The target is a DUF2533 family protein from Paenibacillus thalictri.

Target sequence: MDVRQAITDHTKKMNQHLEQFVELDALREQAIEKAIASCKAGQPFTVDEINRYTQLINEHAKQGISPLRKFVSAQMVEEFASR

Starting nanobody, numbered sequentially along the chain: QVQLVESGGGLVQAGDSLRLSCAASGRTYIIPAMAWFRQAPGKEREFVAAINRDDDSTYYADSVRGRFTISKDNAKNTVNLRMNSLKSEDTAIYYCAATLVDDDDGYYSEDLYQYWGQGTQVTVSS

Predicted starting complex, target first:
């Protein structure tokens, strides 16, 4: 095995891992924005979709180096919506 | 970021074979695995089969094991489902799905998948 090729392949896998995190985190952020908007409008909202992505992000971090995210409570959404 | 389009559905007789195809487009290089799910009228959507696109590992629901074969063509960004020995119980809308994450325990949970196709109808008459 060529050592330069092995290093290049490792870098590609690390980049793919981080890009997968970025997409999951963007989906989580969209779900947060949706929940906050519903809360501000006095409409029913849930944190289930947010935390489905949170769980996926944290499981993803077991497979490589990427950030963790905290679970979001309904109270946190209400606090952000009131600001 | 990823679009999925199913094809190959139709009306067939019990015992027949059918091949479904799922074409993926967009940022497909970040998708480690793809799967087929199905939903019969009045039932919850259920897992059918999955394939890891990197190592070719395959996963099957017990109800289809030995009858269905999932395969991939990475050059065309497609995943195929060959369905043999079809039964009336296989009648459903079949959905292609893609996940952003690997799962060492298999790809069975619907909640793992972020991208879904619109579905293709398979009807098996007895």
């Amino acid at each position: 095995m060529d050592v330069r090729q092995a290093i290049t392949d490792h870098t590609k896998k690390m980049n793919q891992h981080l890009e997968q995190f970025v997409e999951l985190d963007a989906l989580r952020e969209q779900a947060i924005e949706k929940a906050i908007a519903s809360c501000k409008a006095g409409q029913p909202f849930t944190v289930d979709e947010i935390n489905r992505y949170t769980q996926l992000i944290n499981e993803h971090a077991k497979q490589g180096i990427s950030p963790l995210r905290k679970f979001v409570s309904a109270q946190m959404v209400e606090e952000f919506a009131s600001r | 970021q990823v679009q999925l389009v199913e094809s190959g559905g139709g009306l067939v007789q019990a015992g027949d074979s059918l091949r479904l195809s799922c074409a993926a487009s967009g940022r497909t290089y970040i998708i480690p695995a793809m799967a087929w799910f199905r939903q019969a009228p009045g039932k919850e959507r259920e897992f059918v089969a999955a394939i890891n696109r990197d190592d070719d590992s395959t996963y099957y629901a017990d109800s289809v094991r030995g009858r269905f074969t999932i395969s991939k063509d990475n050059a065309k960004n497609t995943v195929n489902l060959r369905m043999n020995s079809l039964k009336s119980e296989d009648t459903a809308i079949y959905y292609c799905a893609a996940t952003l994450v690997d799962d060492d325990d298999g790809y069975y949970s619907e909640d793992l998948y972020q991208y879904w196709g619109q579905g293709t109808q398979v009807t098996v008459s007895s």

All structures and outcomes here are computed predictions, untested by experiment.

## Step 1

Y29->R changes a binder CDR1 tyrosine that packs against and hydrogen-bonds to target E19, while its backbone bonds to target Q16. Given this change, the model expects diminished binding. The variant cannot be placed reliably, so why arginine fares worse beside a glutamate is unclear. The starting design remains the incumbent.

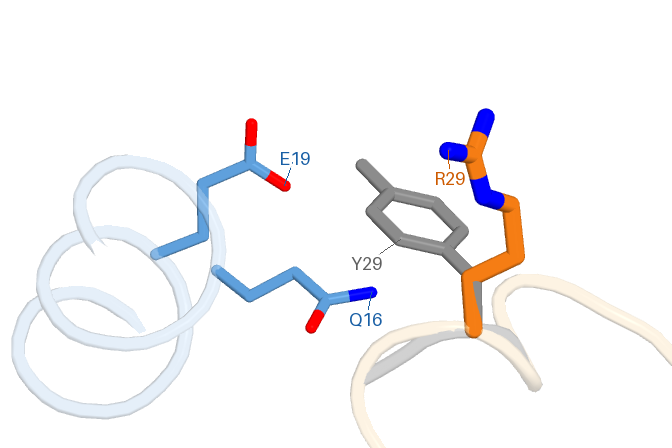
Y29->R overlaid on the earlier pose near Q16 and E19, with the old side chain gray, the new one orange and target residues blue. Dashes in these pictures mark polar contacts in a single prediction; only those that persist from model to model count as bonds in the text.

## Step 2

Y29->L/I30->F/L100->M/V101->L replaces Y29 along with three binder residues that pack against the target: I30 on E23, L100 on E23 and L24, and V101 on H60. The combination probably impairs predicted binding and is dropped. Its pose is uncertain, but since every replacement is hydrophobic, shape may matter as well as nonpolar character.

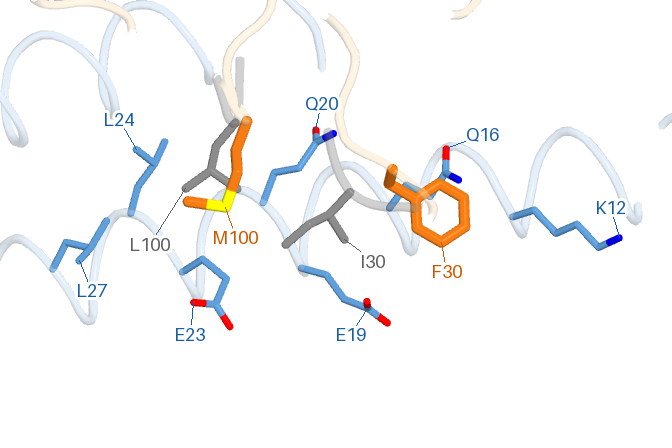
L100->M and I30->F overlaid on the earlier pose near target Q16, E19, Q20, E23 and L24.

## Step 3

P32->S/D102->G/D103->N alters a CDR1 proline that grazes target Q20 and two CDR3 aspartates without stable contacts. In the model, the variant looks like a better binder and becomes the incumbent. The new residues make little contact, but binder L100 gains packing and a backbone hydrogen bond with target Q20, while V101 leaves target H60. Added flexibility and less negative charge may let the loops settle differently.

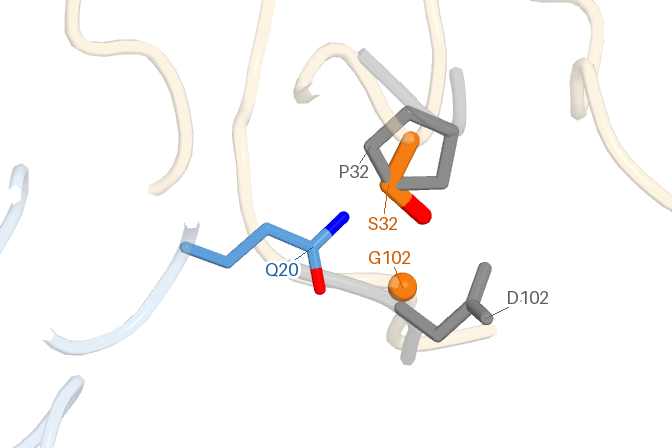
P32->S and D102->G with target Q20.

## Step 4

L100->H replaces the CDR3 leucine lying against target Q20, E23 and L24. Predicted affinity sinks far below the incumbent's, and the change is discarded. No dependable pose emerges. A flat, polar ring plausibly fits poorly where leucine covers target L24 and the carbon stems of its neighbors.

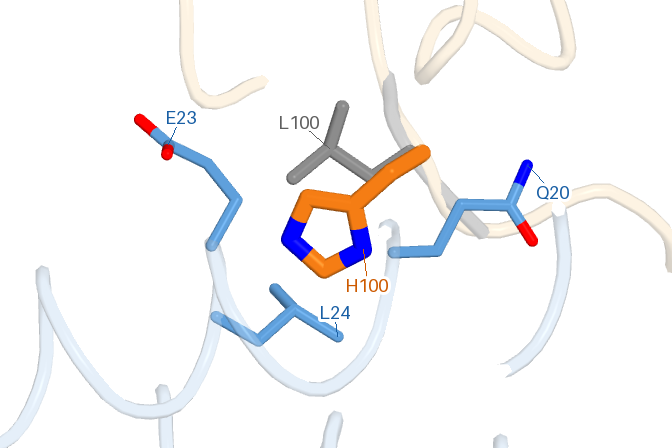
L100->H overlaid on the earlier pose near target Q20, E23 and L24.

## Step 5

Y29->R/D104->P/L112->Y/Q114->L revisits the tyrosine on target E19 and alters three CDR3 residues. D104 has no stable contact, L112 brushes target L56, and Q114 rests on target L24 and L27. Benchmarked against the incumbent, the variant ranks higher for predicted binding and replaces it.

Binder R29 forms a salt bridge with E19, Y112 packs on L56, and L114 packs on L27 and target Y53. Binder V101 also reaches target L56 and E59. Charge pairing and better hydrophobic coverage may both contribute. Because Y29->R ranks lower alone in step 1, any benefit from it appears to depend on context.

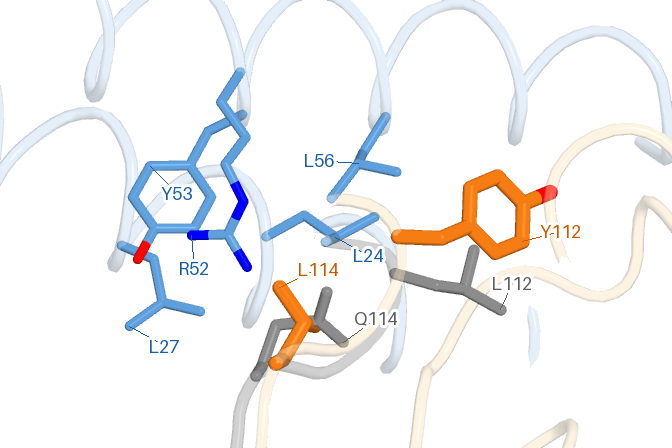
Q114->L and L112->Y with target L24, L27, R52, Y53 and L56.

## Step 6

D54->N neutralizes a CDR2 aspartate that has no lasting contact with the target. Given this change, the model expects improved binding, and it is kept. N54 makes no stable contact either, so the contacts do not explain the gain.

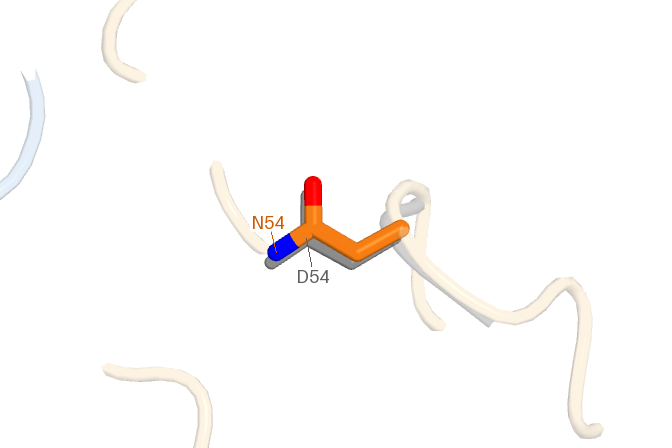
D54->N, with no target residue close enough to draw.

## Step 7

S32->K/G102->N/D105->S/S109->D changes S32, now hydrogen-bonded to target Q20, and G102, whose backbone bonds to target Q63. The other two have no stable contacts. The set probably impairs modelled binding severely and is dropped. K32 only skims Q20, while N102 keeps the Q63 bond. Binder L100 and Y113 lose backbone bonds to target Q20 and R52, respectively. Lysine may be too long for the serine's place, though its effect is not isolated.

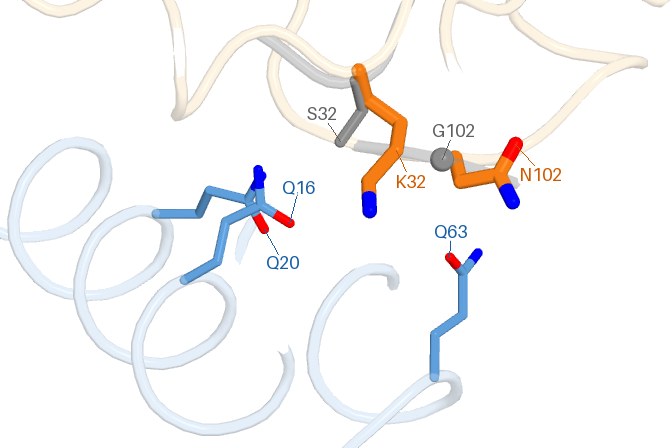
G102->N and S32->K with target Q16, Q20 and Q63.

## Step 8

R27->N/Y112->N/Y113->R/L114->Y alters binder R27, salt-bridged to target E23, and three CDR3 residues. Y112 packs on target L56, the Y113 backbone bonds to R52, and L114 covers L24, L27 and Y53. In the model, the variant looks like a far worse binder, and the incumbent stands. Its placement is unreliable, but losing a charge pair while disturbing hydrophobic packing could account for the drop.

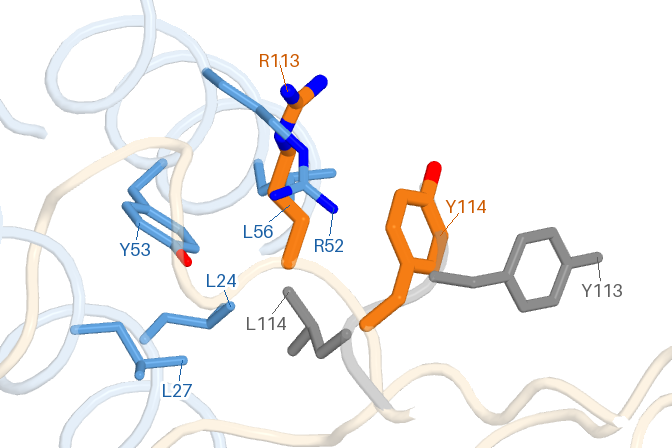
L114->Y and Y113->R overlaid on the earlier pose near target L24, L27, R52, Y53 and L56.

## Step 9

S109->D changes a CDR3 serine with no stable target contact. Predicted affinity stays about level with the incumbent's, and the change is not retained. D109 also makes no lasting contact, which suggests that the loss in step 7 stems from the other changes.

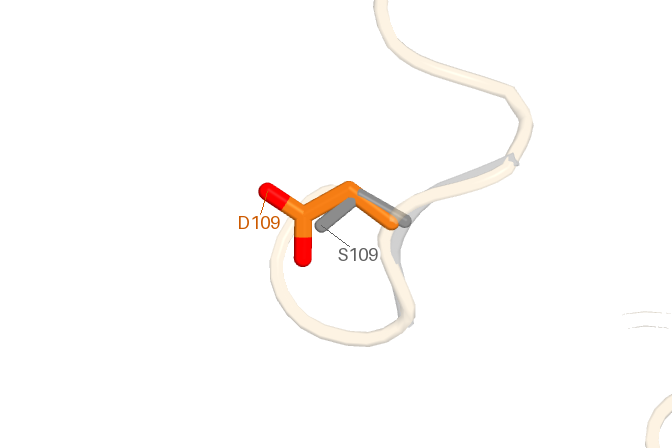
S109->D, with no target residue within drawing range.

## Step 10

R53->L/N54->K/G106->L/S109->D changes two CDR2 and two CDR3 residues, none in stable contact with the target. Against the incumbent, the variant ranks lower for predicted binding and is set aside. Binder L106 packs on target E59, and L114 shifts from target L27 to L56. These contacts offer no clear reason for the decline.

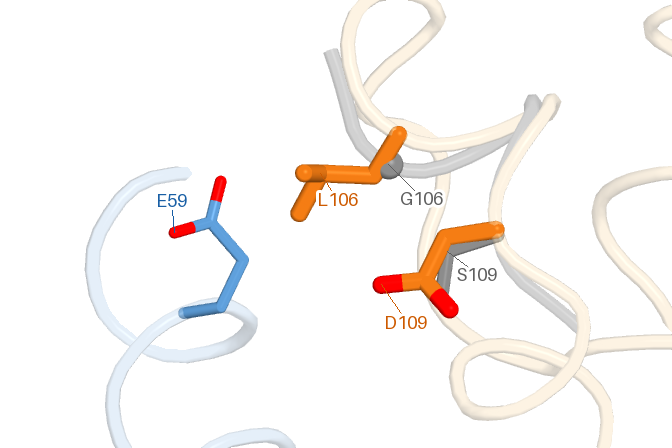
G106->L and S109->D with target E59.

## Step 11

D56->G/D105->S/G106->I/D111->L alters three binder residues without stable contacts, plus D111, which packs on target R52 and bonds to it through the backbone. Given these changes, the model expects improved binding, and the variant becomes the incumbent.

Binder S105 hydrogen-bonds to target E59, I106 packs on L56 and E59, L111 lies against R52, and Y112 extends onto R52 and Q55. The broader packing apparently outweighs the lost hydrogen bonds, including two backbone bonds to R52. Serine may also suit E59 better than a like-charged aspartate.

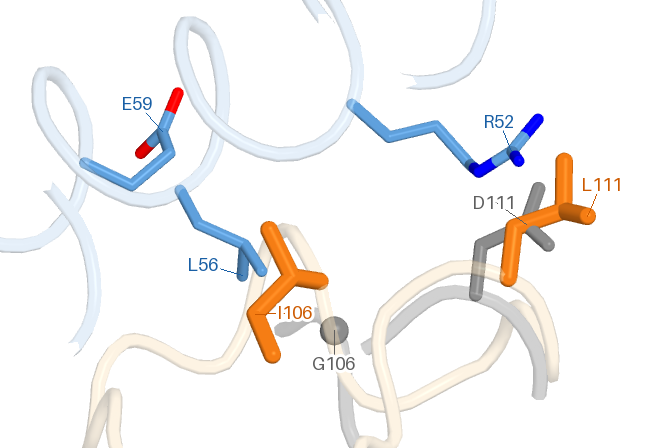
D111->L and G106->I with target R52, L56 and E59.

## Step 12

R53->W/I106->L/L111->D changes the non-contacting binder R53, I106 on target L56 and E59, and L111 on target R52. The set probably impairs predicted binding and is dropped. L106 reaches only E59, D111 trades packing for a backbone bond to R52, and binder R27 loses its salt bridge to target E19. Packing may be worth more here than the recovered hydrogen bonding.

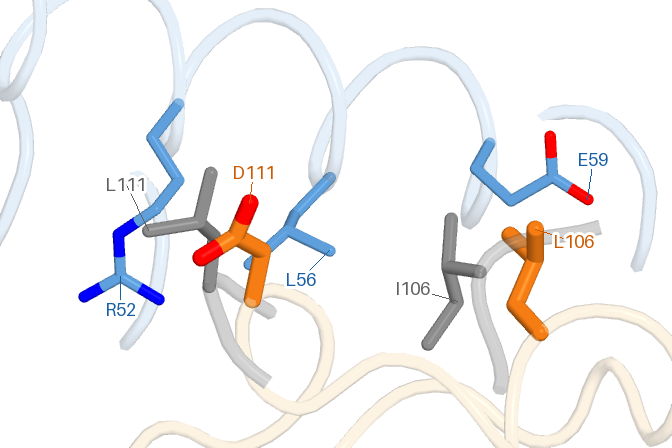
I106->L and L111->D with target R52, L56 and E59.

## Step 13

R29->Y/N103->D/I106->G/Y112->L restores four starting residues. In the incumbent, R29 pairs with target E19, N103 bonds to E59 and packs on Q63, and I106 and Y112 both cover L56. The modelled variant looks like a far worse binder and is discarded. The R29 salt bridge and N103 bond disappear, G106 makes no stable contact, and L112 retains only L56. These losses likely add up, and D103 may also be repelled by E59.

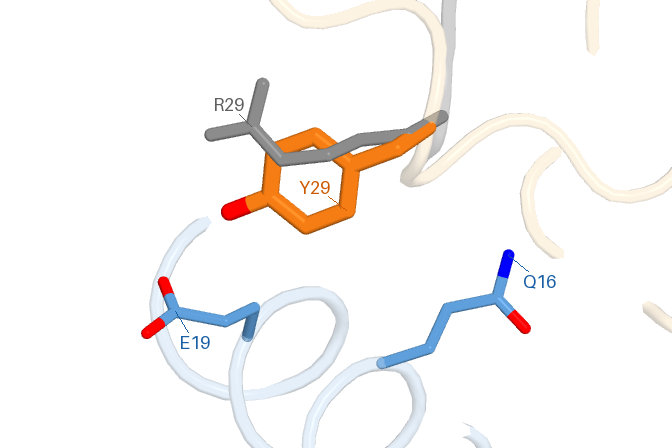
R29->Y with target Q16 and E19.

## Step 14

R27->H/I30->Y/L100->Q/N103->S replaces binder R27, salt-bridged to target E19 and E23, and I30, which contacts E19 and Q20. It also replaces L100 on target Q20, E23 and L24, and N103 on E59 and Q63. Predicted affinity falls far below the incumbent's, so nothing is kept. The pose is unresolved, but removing a positive charge and making position 100 polar are both plausible causes.

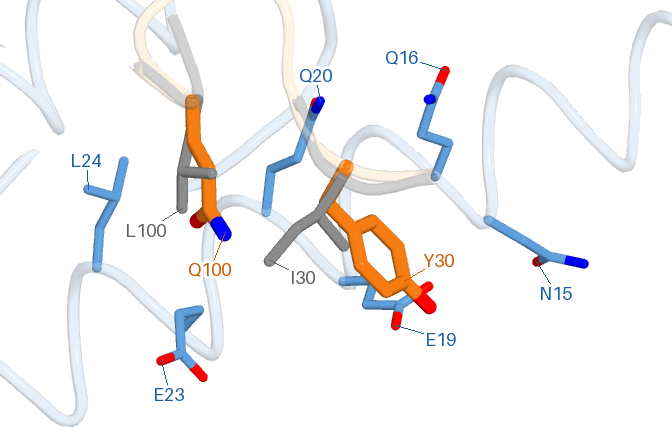
L100->Q and I30->Y overlaid on the earlier pose near target Q16, E19, Q20, E23 and L24.

## Step 15

S32->N/L100->E/G102->S/L111->E changes binder S32 and L100, both bonded to target Q20, G102 at the edge of Q63, and L111 on R52. Benchmarked against the incumbent, the variant ranks far lower for predicted binding and is dropped. The model cannot position it with confidence. Glutamate at 100 would put a charge against target L24 and beside the like-charged E23, which may be costly.

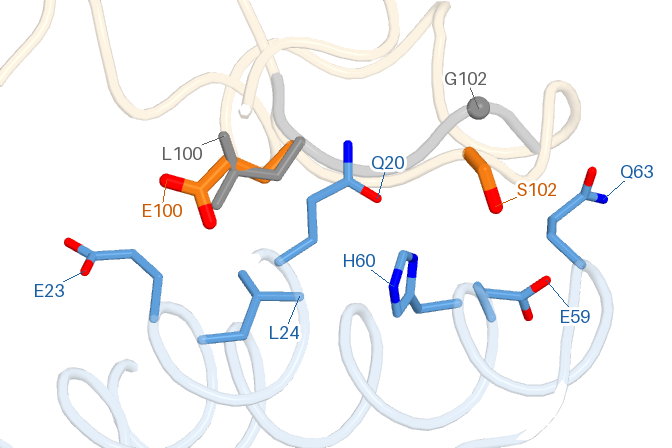
L100->E and G102->S overlaid on the earlier pose near target Q20, E23, L24, E59, H60 and Q63.

## Step 16

N54->R/S105->N/Y112->W alters binder N54, now grazing target Q16, S105, bonded to E59, and Y112, packed on R52, Q55 and L56. Given these changes, the model expects diminished binding, and the incumbent stays. W112 keeps the same partners, but N105 loses E59, I106 leaves L56, and R54 approaches target K13. The lost contacts and repulsion between positive charges may share responsibility.

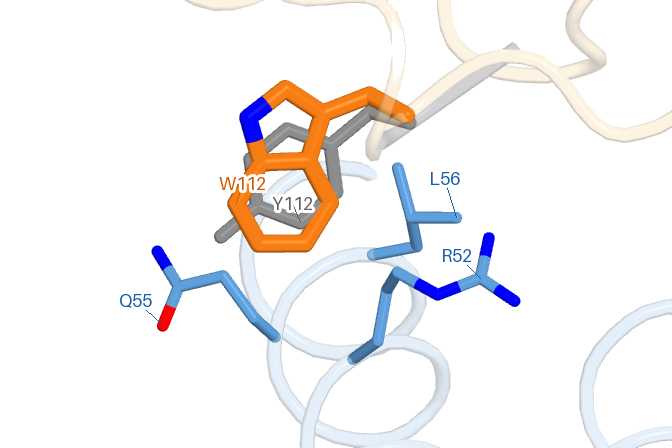
Y112->W with target R52, Q55 and L56.

## Step 17

S32->K/N103->G/L111->I/Y115->L changes binder S32 and N103, hydrogen-bonded to target Q20 and E59, respectively, along with L111 on R52 and Y115, which brushes E23. The combination probably impairs predicted binding severely and is discarded. No reliable pose is available, though losing two polar contacts is a reasonable explanation.

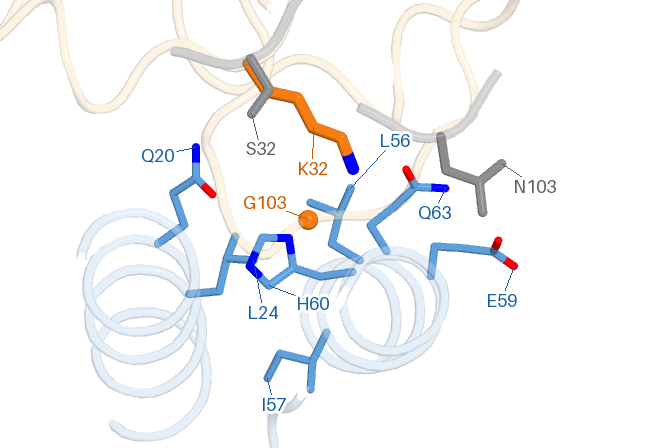
N103->G and S32->K overlaid on the earlier pose near target Q20, L56, E59, H60 and Q63.

## Design and target preferences

The best design is the step 11 variant, which carries the changes from steps 3, 5, 6 and 11. It has a confidently modelled interface and is predicted to bind far better than the start.

Final sequence: QVQLVESGGGLVQAGDSLRLSCAASGRTRIISAMAWFRQAPGKEREFVAAINRNDGSTYYADSVRGRFTISKDNAKNTVNLRMNSLKSEDTAIYYCAATLVGNPSIYYSELYYLYWGQGTQVTVSS

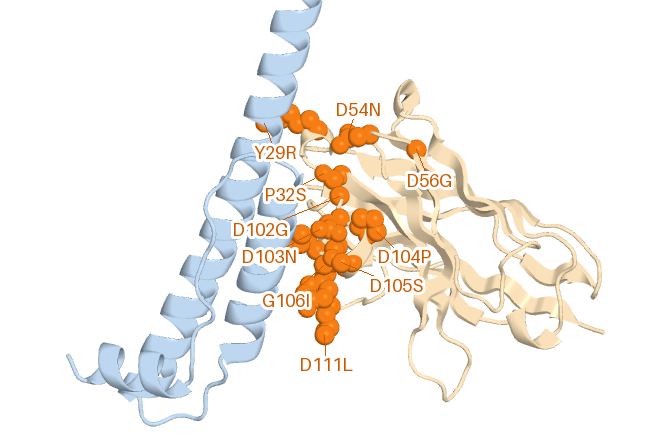
The final complex, with the target pale blue, the binder pale orange and side chains that differ from the start as orange spheres.

The predictions favor a binder that combines charge pairing with close packing on the target's helices. In CDR1, R27 and R29 meet the acidic target pair E19 and E23, though R29 is favored only alongside other changes. Binder I30 and the small, polar S32 hydrogen-bond to target Q20.

In CDR3, leucine at 100 suits target Q20, E23 and L24. Hydrophobic V101, I106 and L111 and aromatic Y112 cover the target surface from R52 through L56 to H60. Neutral, polar N103 and S105 bond to target E59. Most of these preferences rest on grouped changes, whereas asparagine over aspartate at binder position 54 is supported on its own.

The predictions argue against polar or charged residues at binder position 100 and, less directly, against larger residues at 32, loss of R27, acidic residues facing target E59, and positive charge near target K13.